Mutating a minibinder against an Acetobacter cytochrome c domain

The target was a cytochrome c domain-containing protein from Acetobacter: MKFKTLVLCSALTAAATFQAHAARAADGAALYGANCGICHQADGMGVPGQFPTLKGRIGKIAGSPEGKTYVEHVVLNGLTGSITAGGASYAGYMPTFSSQSDDDLAAILTYVASLGGTGATPTFTAAEIKAARATPVAAPALVDERKALDAKHPLP

The starting minibinder was: SAREEAIREMERYVKESKELSPRTRRILRRLIEAIKKYPAFFDFLANVFEQFADADPEKQELIANLIERILKLL

Here is the predicted structure of the unmutated complex.
Amino acid sequence: MKFKTLVLCSALTAAATFQAHAARAADGAALYGANCGICHQADGMGVPGQFPTLKGRIGKIAGSPEGKTYVEHVVLNGLTGSITAGGASYAGYMPTFSSQSDDDLAAILTYVASLGGTGATPTFTAAEIKAARATPVAAPALVDERKALDAKHPLP
Amino acid sequence: SAREEAIREMERYVKESKELSPRTRRILRRLIEAIKKYPAFFDFLANVFEQFADADPEKQELIANLIERILKLL
Repeated sequence: MKFKTLVLCSALTAAATFQAHAARAADGAALYGANCGICHQADGMGVPGQFPTLKGRIGKIAGSPEGKTYVEHVVLNGLTGSITAGGASYAGYMPTFSSQSDDDLAAILTYVASLGGTGATPTFTAAEIKAARATPVAAPALVDERKALDAKHPLP
Repeated sequence: SAREEAIREMERYVKESKELSPRTRRILRRLIEAIKKYPAFFDFLANVFEQFADADPEKQELIANLIERILKLL
């Protein structure tokens, strides 16, 4: 605990002396790269066994109102525990991104939903992000939300 | 820049600290190398710092494990 925590604490402290990223007008691709790409990769393919694929998945999930709300809750609250995505199991942790502005999250999610899609893909708005913040979801409830969504609209 | 200053401070810490095991020094050097090579990794670390600082020990371990998983891929 001491050495591992001390090491990570030192690195995190040094990183924290550096600015929060300035909000940028509506460039979802750039914001994706800055916030999501280190884990989910630049093309949204993720990493097998480590980070789920987003490309071709998030647009399908967000094709229903319940799916859009779930995706919004995920980025606002993060995820803990095991999920199945694309037939693979991920026992992972995704941190929250609630510190990002509503405009930035909307731009990010609209971009992510466009990955691997053809034609019209779902869009997200700042008003929808604001509404999702007003209904916070703890990790146990988010697990239940995912299960209910999957039962109604099987998740890819 | 802020990233360059963080790198300098981390390098100084690794070099001067008496408490670090050889394994811990190696991990820190890998973190420094990743921050140098991947600005997005530095951005990620900055984004999770507040969550880490405010978290209980269990969540801190989850965040630490996530950072290690990312580091192994880079």

All structures and binding outcomes here came from computation, not from experiment.

The first mutant of the binder was E4L+N47F. Glu4 had no steady contact with the target, and Asn47 only grazed the target's Asn35 and Gln100. The mutant ranked better and became the parent. Leu4 made no lasting contact either, but Phe47 lay against the target's Pro95 and Phe97. In a shifted pose, the binder's Phe44 gained Asn35 and Phe97, while its Gln51 lost Thr96. The added nonpolar packing may have helped, though the two mutations were not tested separately.

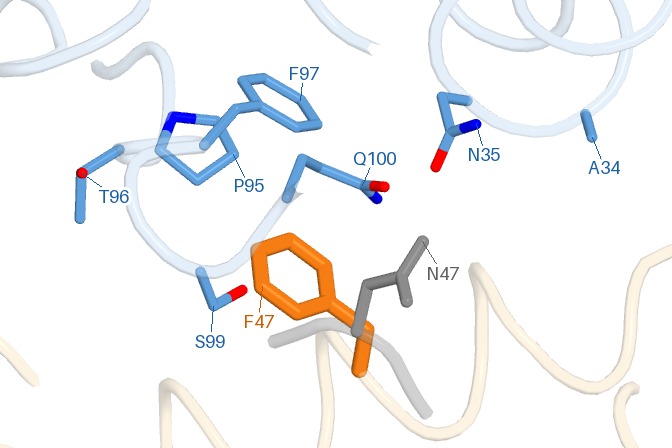
N47F near the target's Asn35, Pro95 and Phe97, with the old side chain gray, the new one orange and target residues blue. Dashes in these pictures mark polar contacts in a single prediction; the description keeps to bonds found in a majority of the models.

R69K+L73R changed two residues on helix 4. Arg69 had rested on the target's Gln50 and Phe51, and Leu73 on its Val47 and Phe51. This mutant scored below the parent. Lys69 hydrogen bonded to the backbone of the target's Ala91, and Arg73 to its Gln41, but they let go of Gln50 and Phe51 respectively. The new polar bonds apparently did not repay the lost packing.

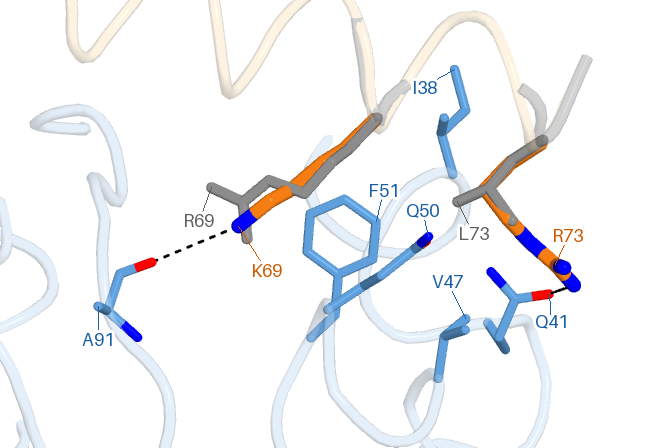
L73R and R69K near the target's Gln41, Phe51 and Ala91, with the old binder laid onto the new pose.

Next came F41M+L66F. Phe41 had touched the target's Ile38, and Leu66 its Phe51, Tyr93 and Pro95. The pair was far inferior by the score. Met41 kept Ile38 and Phe66 even added Cys39, but the binder's Phe47 slid from Pro95 and Phe97 to Thr96, and its Lys59 lost Tyr93. A bulky ring at 66 may have crowded the interface, or flexible methionine may have been a poor substitute at 41.

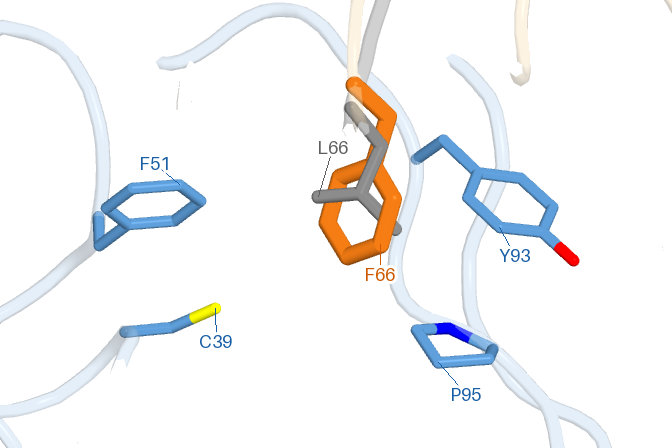
L66F among the target's Cys39, Phe51, Tyr93 and Pro95.

A40K+F41Y altered neighbors on helix 3, where Ala40 had no stable contact and Phe41 sat on the target's Ile38. It came out ahead in the prediction and was carried forward. Tyr41 covered the target's Ala34 as well as Ile38, and Lys40 brushed Ala34. The binder's Gln51 gained a hydrogen bond to Tyr93, and its Phe47 moved onto Thr96 and Ser99. Tyrosine probably suited this spot by keeping the ring while extending its reach.

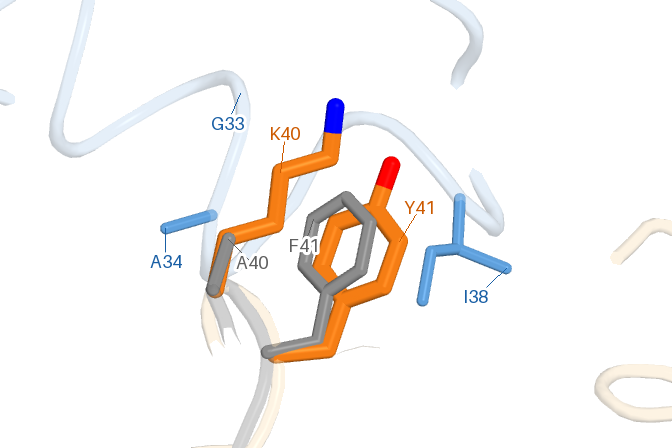
F41Y and A40K beside the target's Ala34 and Ile38, with the old binder laid onto the new pose.

In Q51N+I70Y, the outgoing Gln51 had hydrogen bonded to the target's Tyr93 and the Thr96 backbone, and leaned on Pro95 and Thr96. Ile70 had touched the target's Ile38 and Cys39. The mutant ranked far worse, and the prediction could not place it reliably. With no contacts to inspect, one can only suspect that asparagine was too short or tyrosine too large.

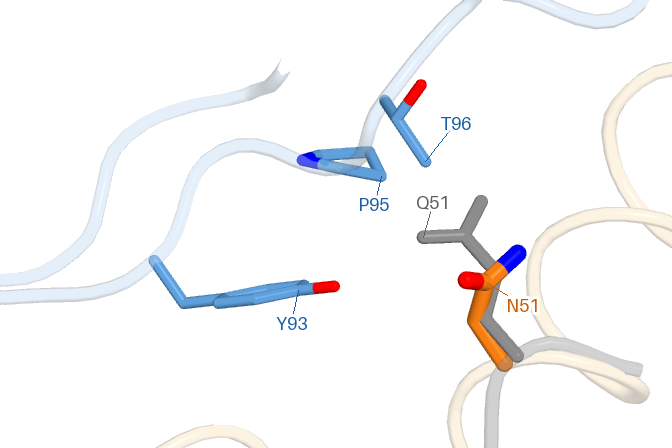
Q51N near the target's Tyr93, Pro95 and Thr96, with the mutant laid onto the parent's pose.

E50K+L73F replaced Glu50, which lay against the target's Phe3, and Leu73, then touching its Ile38 and Phe51. It scored far below the parent. Lys50 found no steady partner, Phe73 met Val47 and Phe51, and the pose moved, taking the binder's Gln51 off Pro95. Either the charge reversal or the larger ring could have been responsible.

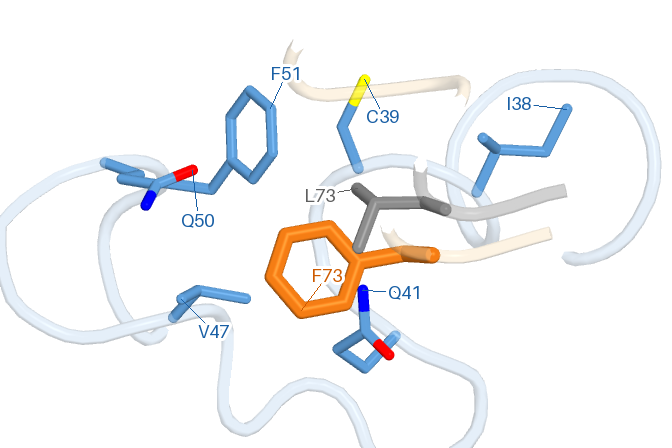
L73F near the target's Ile38, Val47 and Phe51.

Y41V+F44M exchanged two aromatic residues on helix 3. Tyr41 had covered the target's Ala34 and Ile38, and Phe44 its Asn35, Ile38 and Phe97. The result came out far behind in the prediction. Val41 lost touch with the target, Met44 no longer reached Phe97, and the binder's Gln51 lost its bond to the Thr96 backbone. Broad rings seemed to cover this patch better than smaller or more flexible chains.

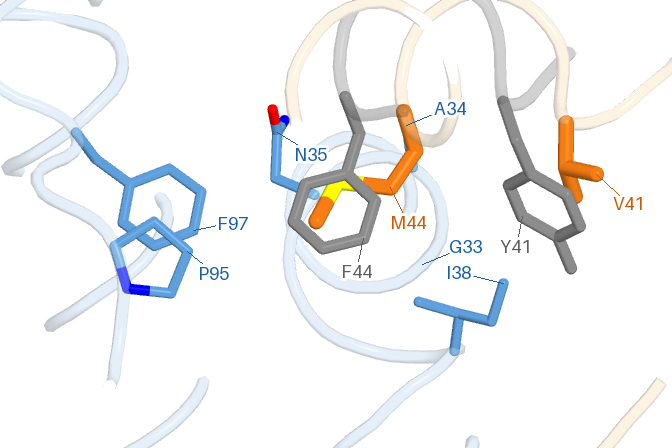
F44M and Y41V near the target's Ala34, Asn35, Ile38 and Phe97.

In A6I+R69N, Ala6 on helix 1 had only skimmed the target's Leu6, while Arg69 lay along its Gln50 and Phe51. The mutant was inferior by the score. Ile6 picked up the target's Ser10, but Asn69 scarcely reached Gln50 or Phe51, and the binder's Gln51 lost Tyr93 and Pro95. Arginine's long chain had probably supplied packing that asparagine could not.

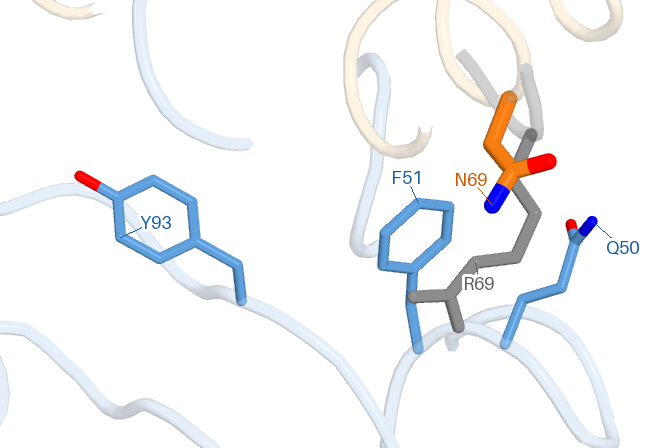
R69N beside the target's Gln50 and Phe51.

F47N+K59T restored the original asparagine at 47 and shortened a residue on helix 4. Phe47 had been resting on the target's Thr96 and Ser99, and Lys59 on its Tyr93. This mutant was superior by the score and became the parent. The pose shifted, Asn47 hydrogen bonded to the Thr96 backbone, and Thr59 kept Tyr93. An amide plausibly suited that polar stretch of loop. Still, position 47 had now changed in both directions in higher-ranking mutants, so context or the accompanying mutations likely mattered.

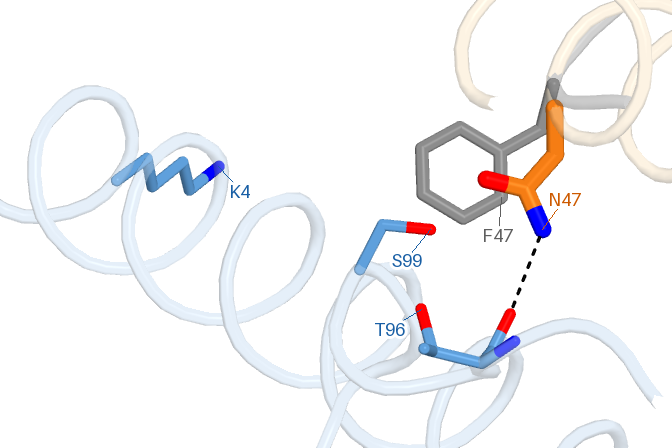
F47N near the target's Thr96 and Ser99.

L73Q+L74Q changed the binder's C-terminal end, where Leu73 touched the target's Ile38, Val47 and Phe51, and Leu74 its Ile38. It ranked worse. Gln74 held on to Ile38, but Gln73 kept only Val47, and the binder's Arg69 came off Phe51 as the pose moved. Polar amides were probably a poor match for this greasy surface.

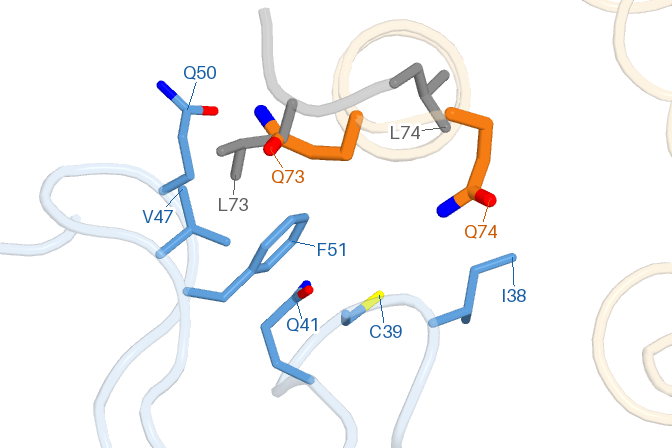
L73Q and L74Q near the target's Ile38, Val47 and Phe51.

With T59W+R69Y, aromatic rings replaced Thr59, which touched the target's Tyr93, and Arg69, which touched its Gln50 and Phe51. The mutant came out behind in the prediction. In an altered pose, Trp59 sat on the target's Thr80, and Tyr69 packed and hydrogen bonded with Gln50. Each had left an aromatic partner, which may explain the drop.

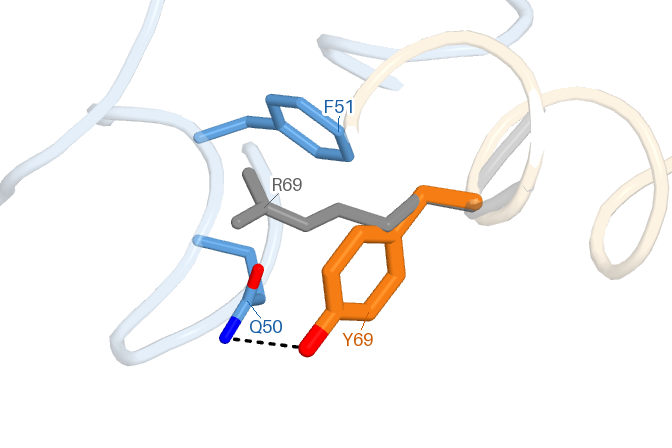
R69Y beside the target's Gln50 and Phe51, with the old binder laid onto the new pose.

N47V+L73G took out Asn47, bonded to the target's Thr96 backbone, and Leu73, set against its Ile38, Val47 and Phe51. It scored below the parent. The binder shifted, its new valine only grazed Thr96 and Ser99, and Gly73 made no steady contact. Valine's side chain cannot hydrogen bond and glycine has none to pack, so both could have contributed.

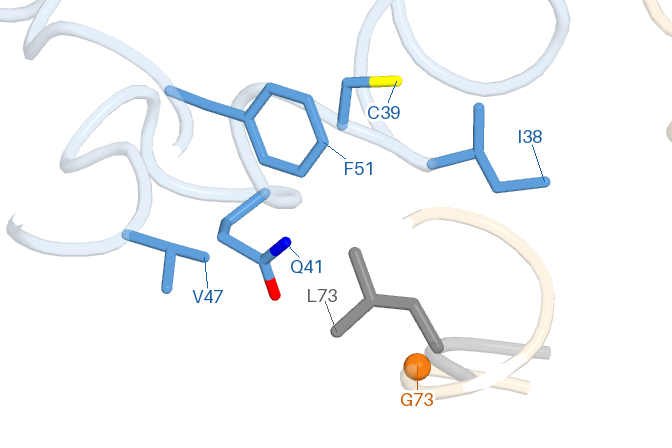
L73G near the target's Ile38, Val47 and Phe51.

L66N+I70T put polar residues in place of Leu66, on the target's Phe51 and Pro95, and Ile70, on its Cys39. This mutant was inferior by the score. Thr70 kept Cys39, while Asn66 turned to Tyr93 and bonded to its backbone. The pose changed, and the binder's Thr59 lost Tyr93. Giving up the leucine's nonpolar packing likely cost more than the new bond returned.

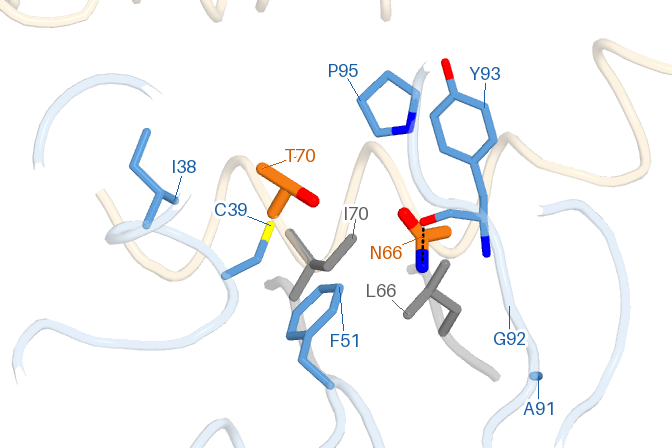
L66N and I70T near the target's Cys39, Phe51, Tyr93 and Pro95.

I63M+L66I kept both positions hydrophobic. Ile63 had touched the target's Tyr93, and Leu66 its Phe51 and Pro95. The mutant ranked worse. Met63 stayed on Tyr93, but Ile66 missed Pro95, and the binder's Thr59 slipped off Tyr93 in a shifted pose. Since isoleucine branches closer to the backbone than leucine, shape may have mattered at 66 as much as hydrophobicity.

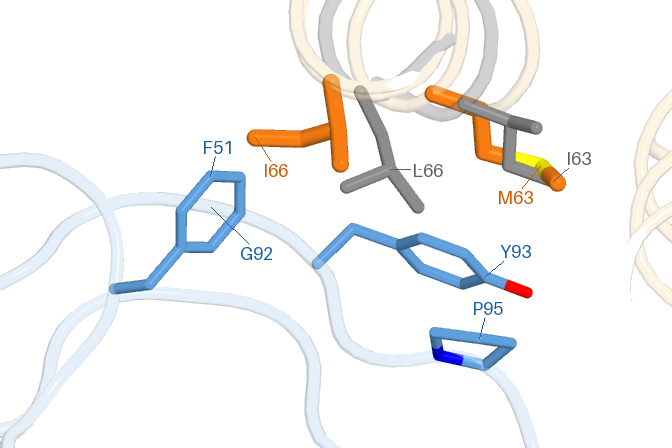
L66I and I63M near the target's Phe51, Tyr93 and Pro95.

F44M+Q51H returned to helix 3. Phe44 had lain on the target's Asn35, Ile38 and Phe97, while Gln51 bonded to its Tyr93 and Thr96 and rested on Pro95. The pair came out behind in the prediction. The pose moved, Met44 again missed Phe97, and His51 made only glancing contacts. The stiffer histidine probably could not reproduce glutamine's hydrogen bonds.

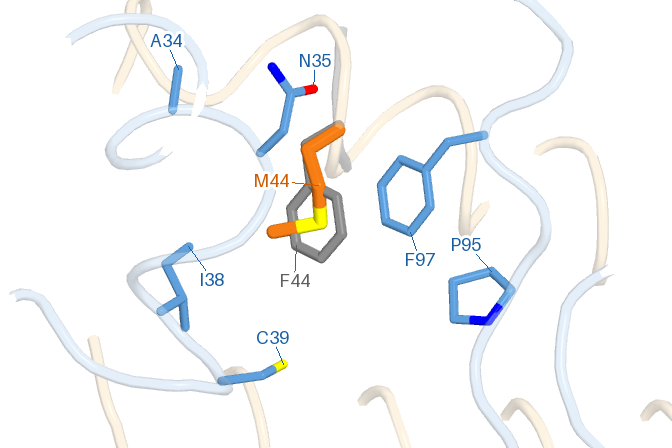
F44M near the target's Asn35, Ile38 and Phe97.

In L62N+I70W, Leu62 had just brushed the target's Thr80 and Tyr93, and Ile70 had sat on its Cys39. The mutant scored far below the parent. Asn62 had no lasting contact, while Trp70 spread across the target's Cys39, Phe51, Tyr93 and Pro95. The binder shifted, and its Thr59, Leu66 and Arg69 lost Tyr93, Pro95 and Phe51 respectively. Tryptophan seemed to win its contacts by displacing its neighbors.

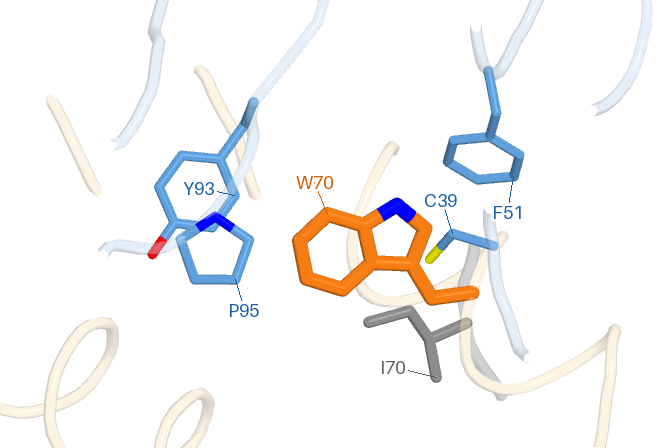
I70W among the target's Cys39, Phe51, Tyr93 and Pro95, with the old binder laid onto the new pose.

T59I+L62I replaced Thr59, against the target's Tyr93, and Leu62, in light contact with its Thr80 and Tyr93. It ranked about level with the parent, which was retained. In a shifted pose, Ile62 settled on Tyr93 and Ile59 merely skimmed it. One contact apparently stood in for the other.

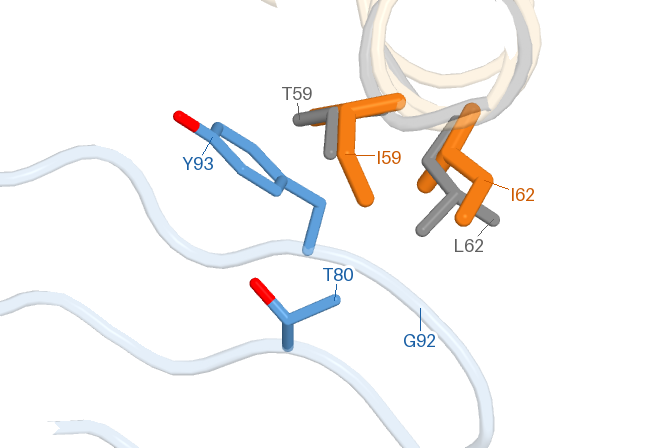
L62I and T59I near the target's Thr80 and Tyr93.

I63V+L73H changed Ile63, on the target's Tyr93, and Leu73, on its Ile38, Val47 and Phe51. It was inferior by the score. Val63 still reached Tyr93, but His73 kept only Val47. As with glutamine at 73, losing nonpolar contact was the likelier cause.

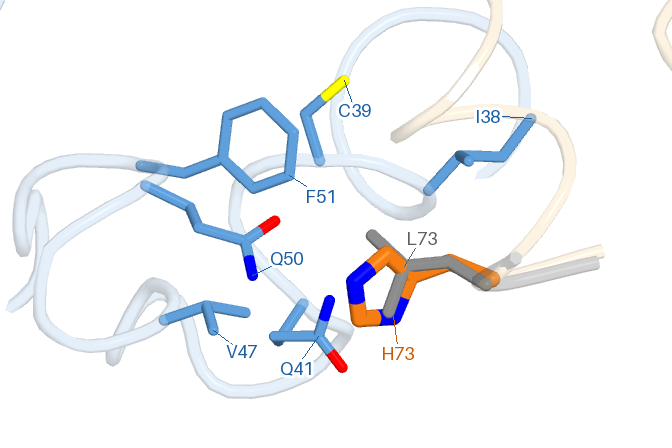
L73H near the target's Ile38, Val47 and Phe51.

The best design overall carried E4L+A40K+F41Y+K59T. It ranked far better than the start, and its interface was predicted with confidence. Its sequence was: SARLEAIREMERYVKESKELSPRTRRILRRLIEAIKKYPKYFDFLANVFEQFADADPETQELIANLIERILKLL

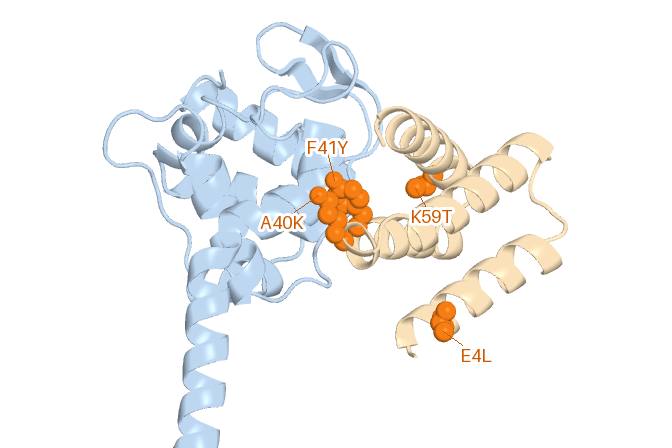
The final complex, with the target pale blue, the binder pale orange and side chains that differ from the start as orange spheres.

The predictions favored a binder that met this target with helices 3 and 4, though mutations always came in pairs, so each preference is an inference. On helix 3, they favored rings at 41 and 44, with tyrosine over the target's Ala34 and Ile38 and phenylalanine across its Asn35, Ile38 and Phe97. The binder's Val48 rested on Pro95. Glutamine at 51 had the reach to hydrogen bond with the target's Tyr93 and Thr96, and asparagine at 47 could bond to the Thr96 backbone, although that position was less clear-cut.

On helix 4, they favored medium-sized aliphatic side chains: Ile63 on the target's Tyr93, Leu66 on Phe51 and Pro95, Ile70 on Cys39, and Leu73 on Ile38, Val47 and Phe51, with Leu74 also on Ile38. Arginine's long chain suited position 69, along Gln50 and Phe51, while 59 and 62 appeared more forgiving. The changes to avoid were large rings at 66, 70 or 73, polar residues or glycine in place of the leucines, and loss of the rings at 41 and 44. A new hydrogen bond on helix 4 never came with a better rank when it displaced nonpolar packing.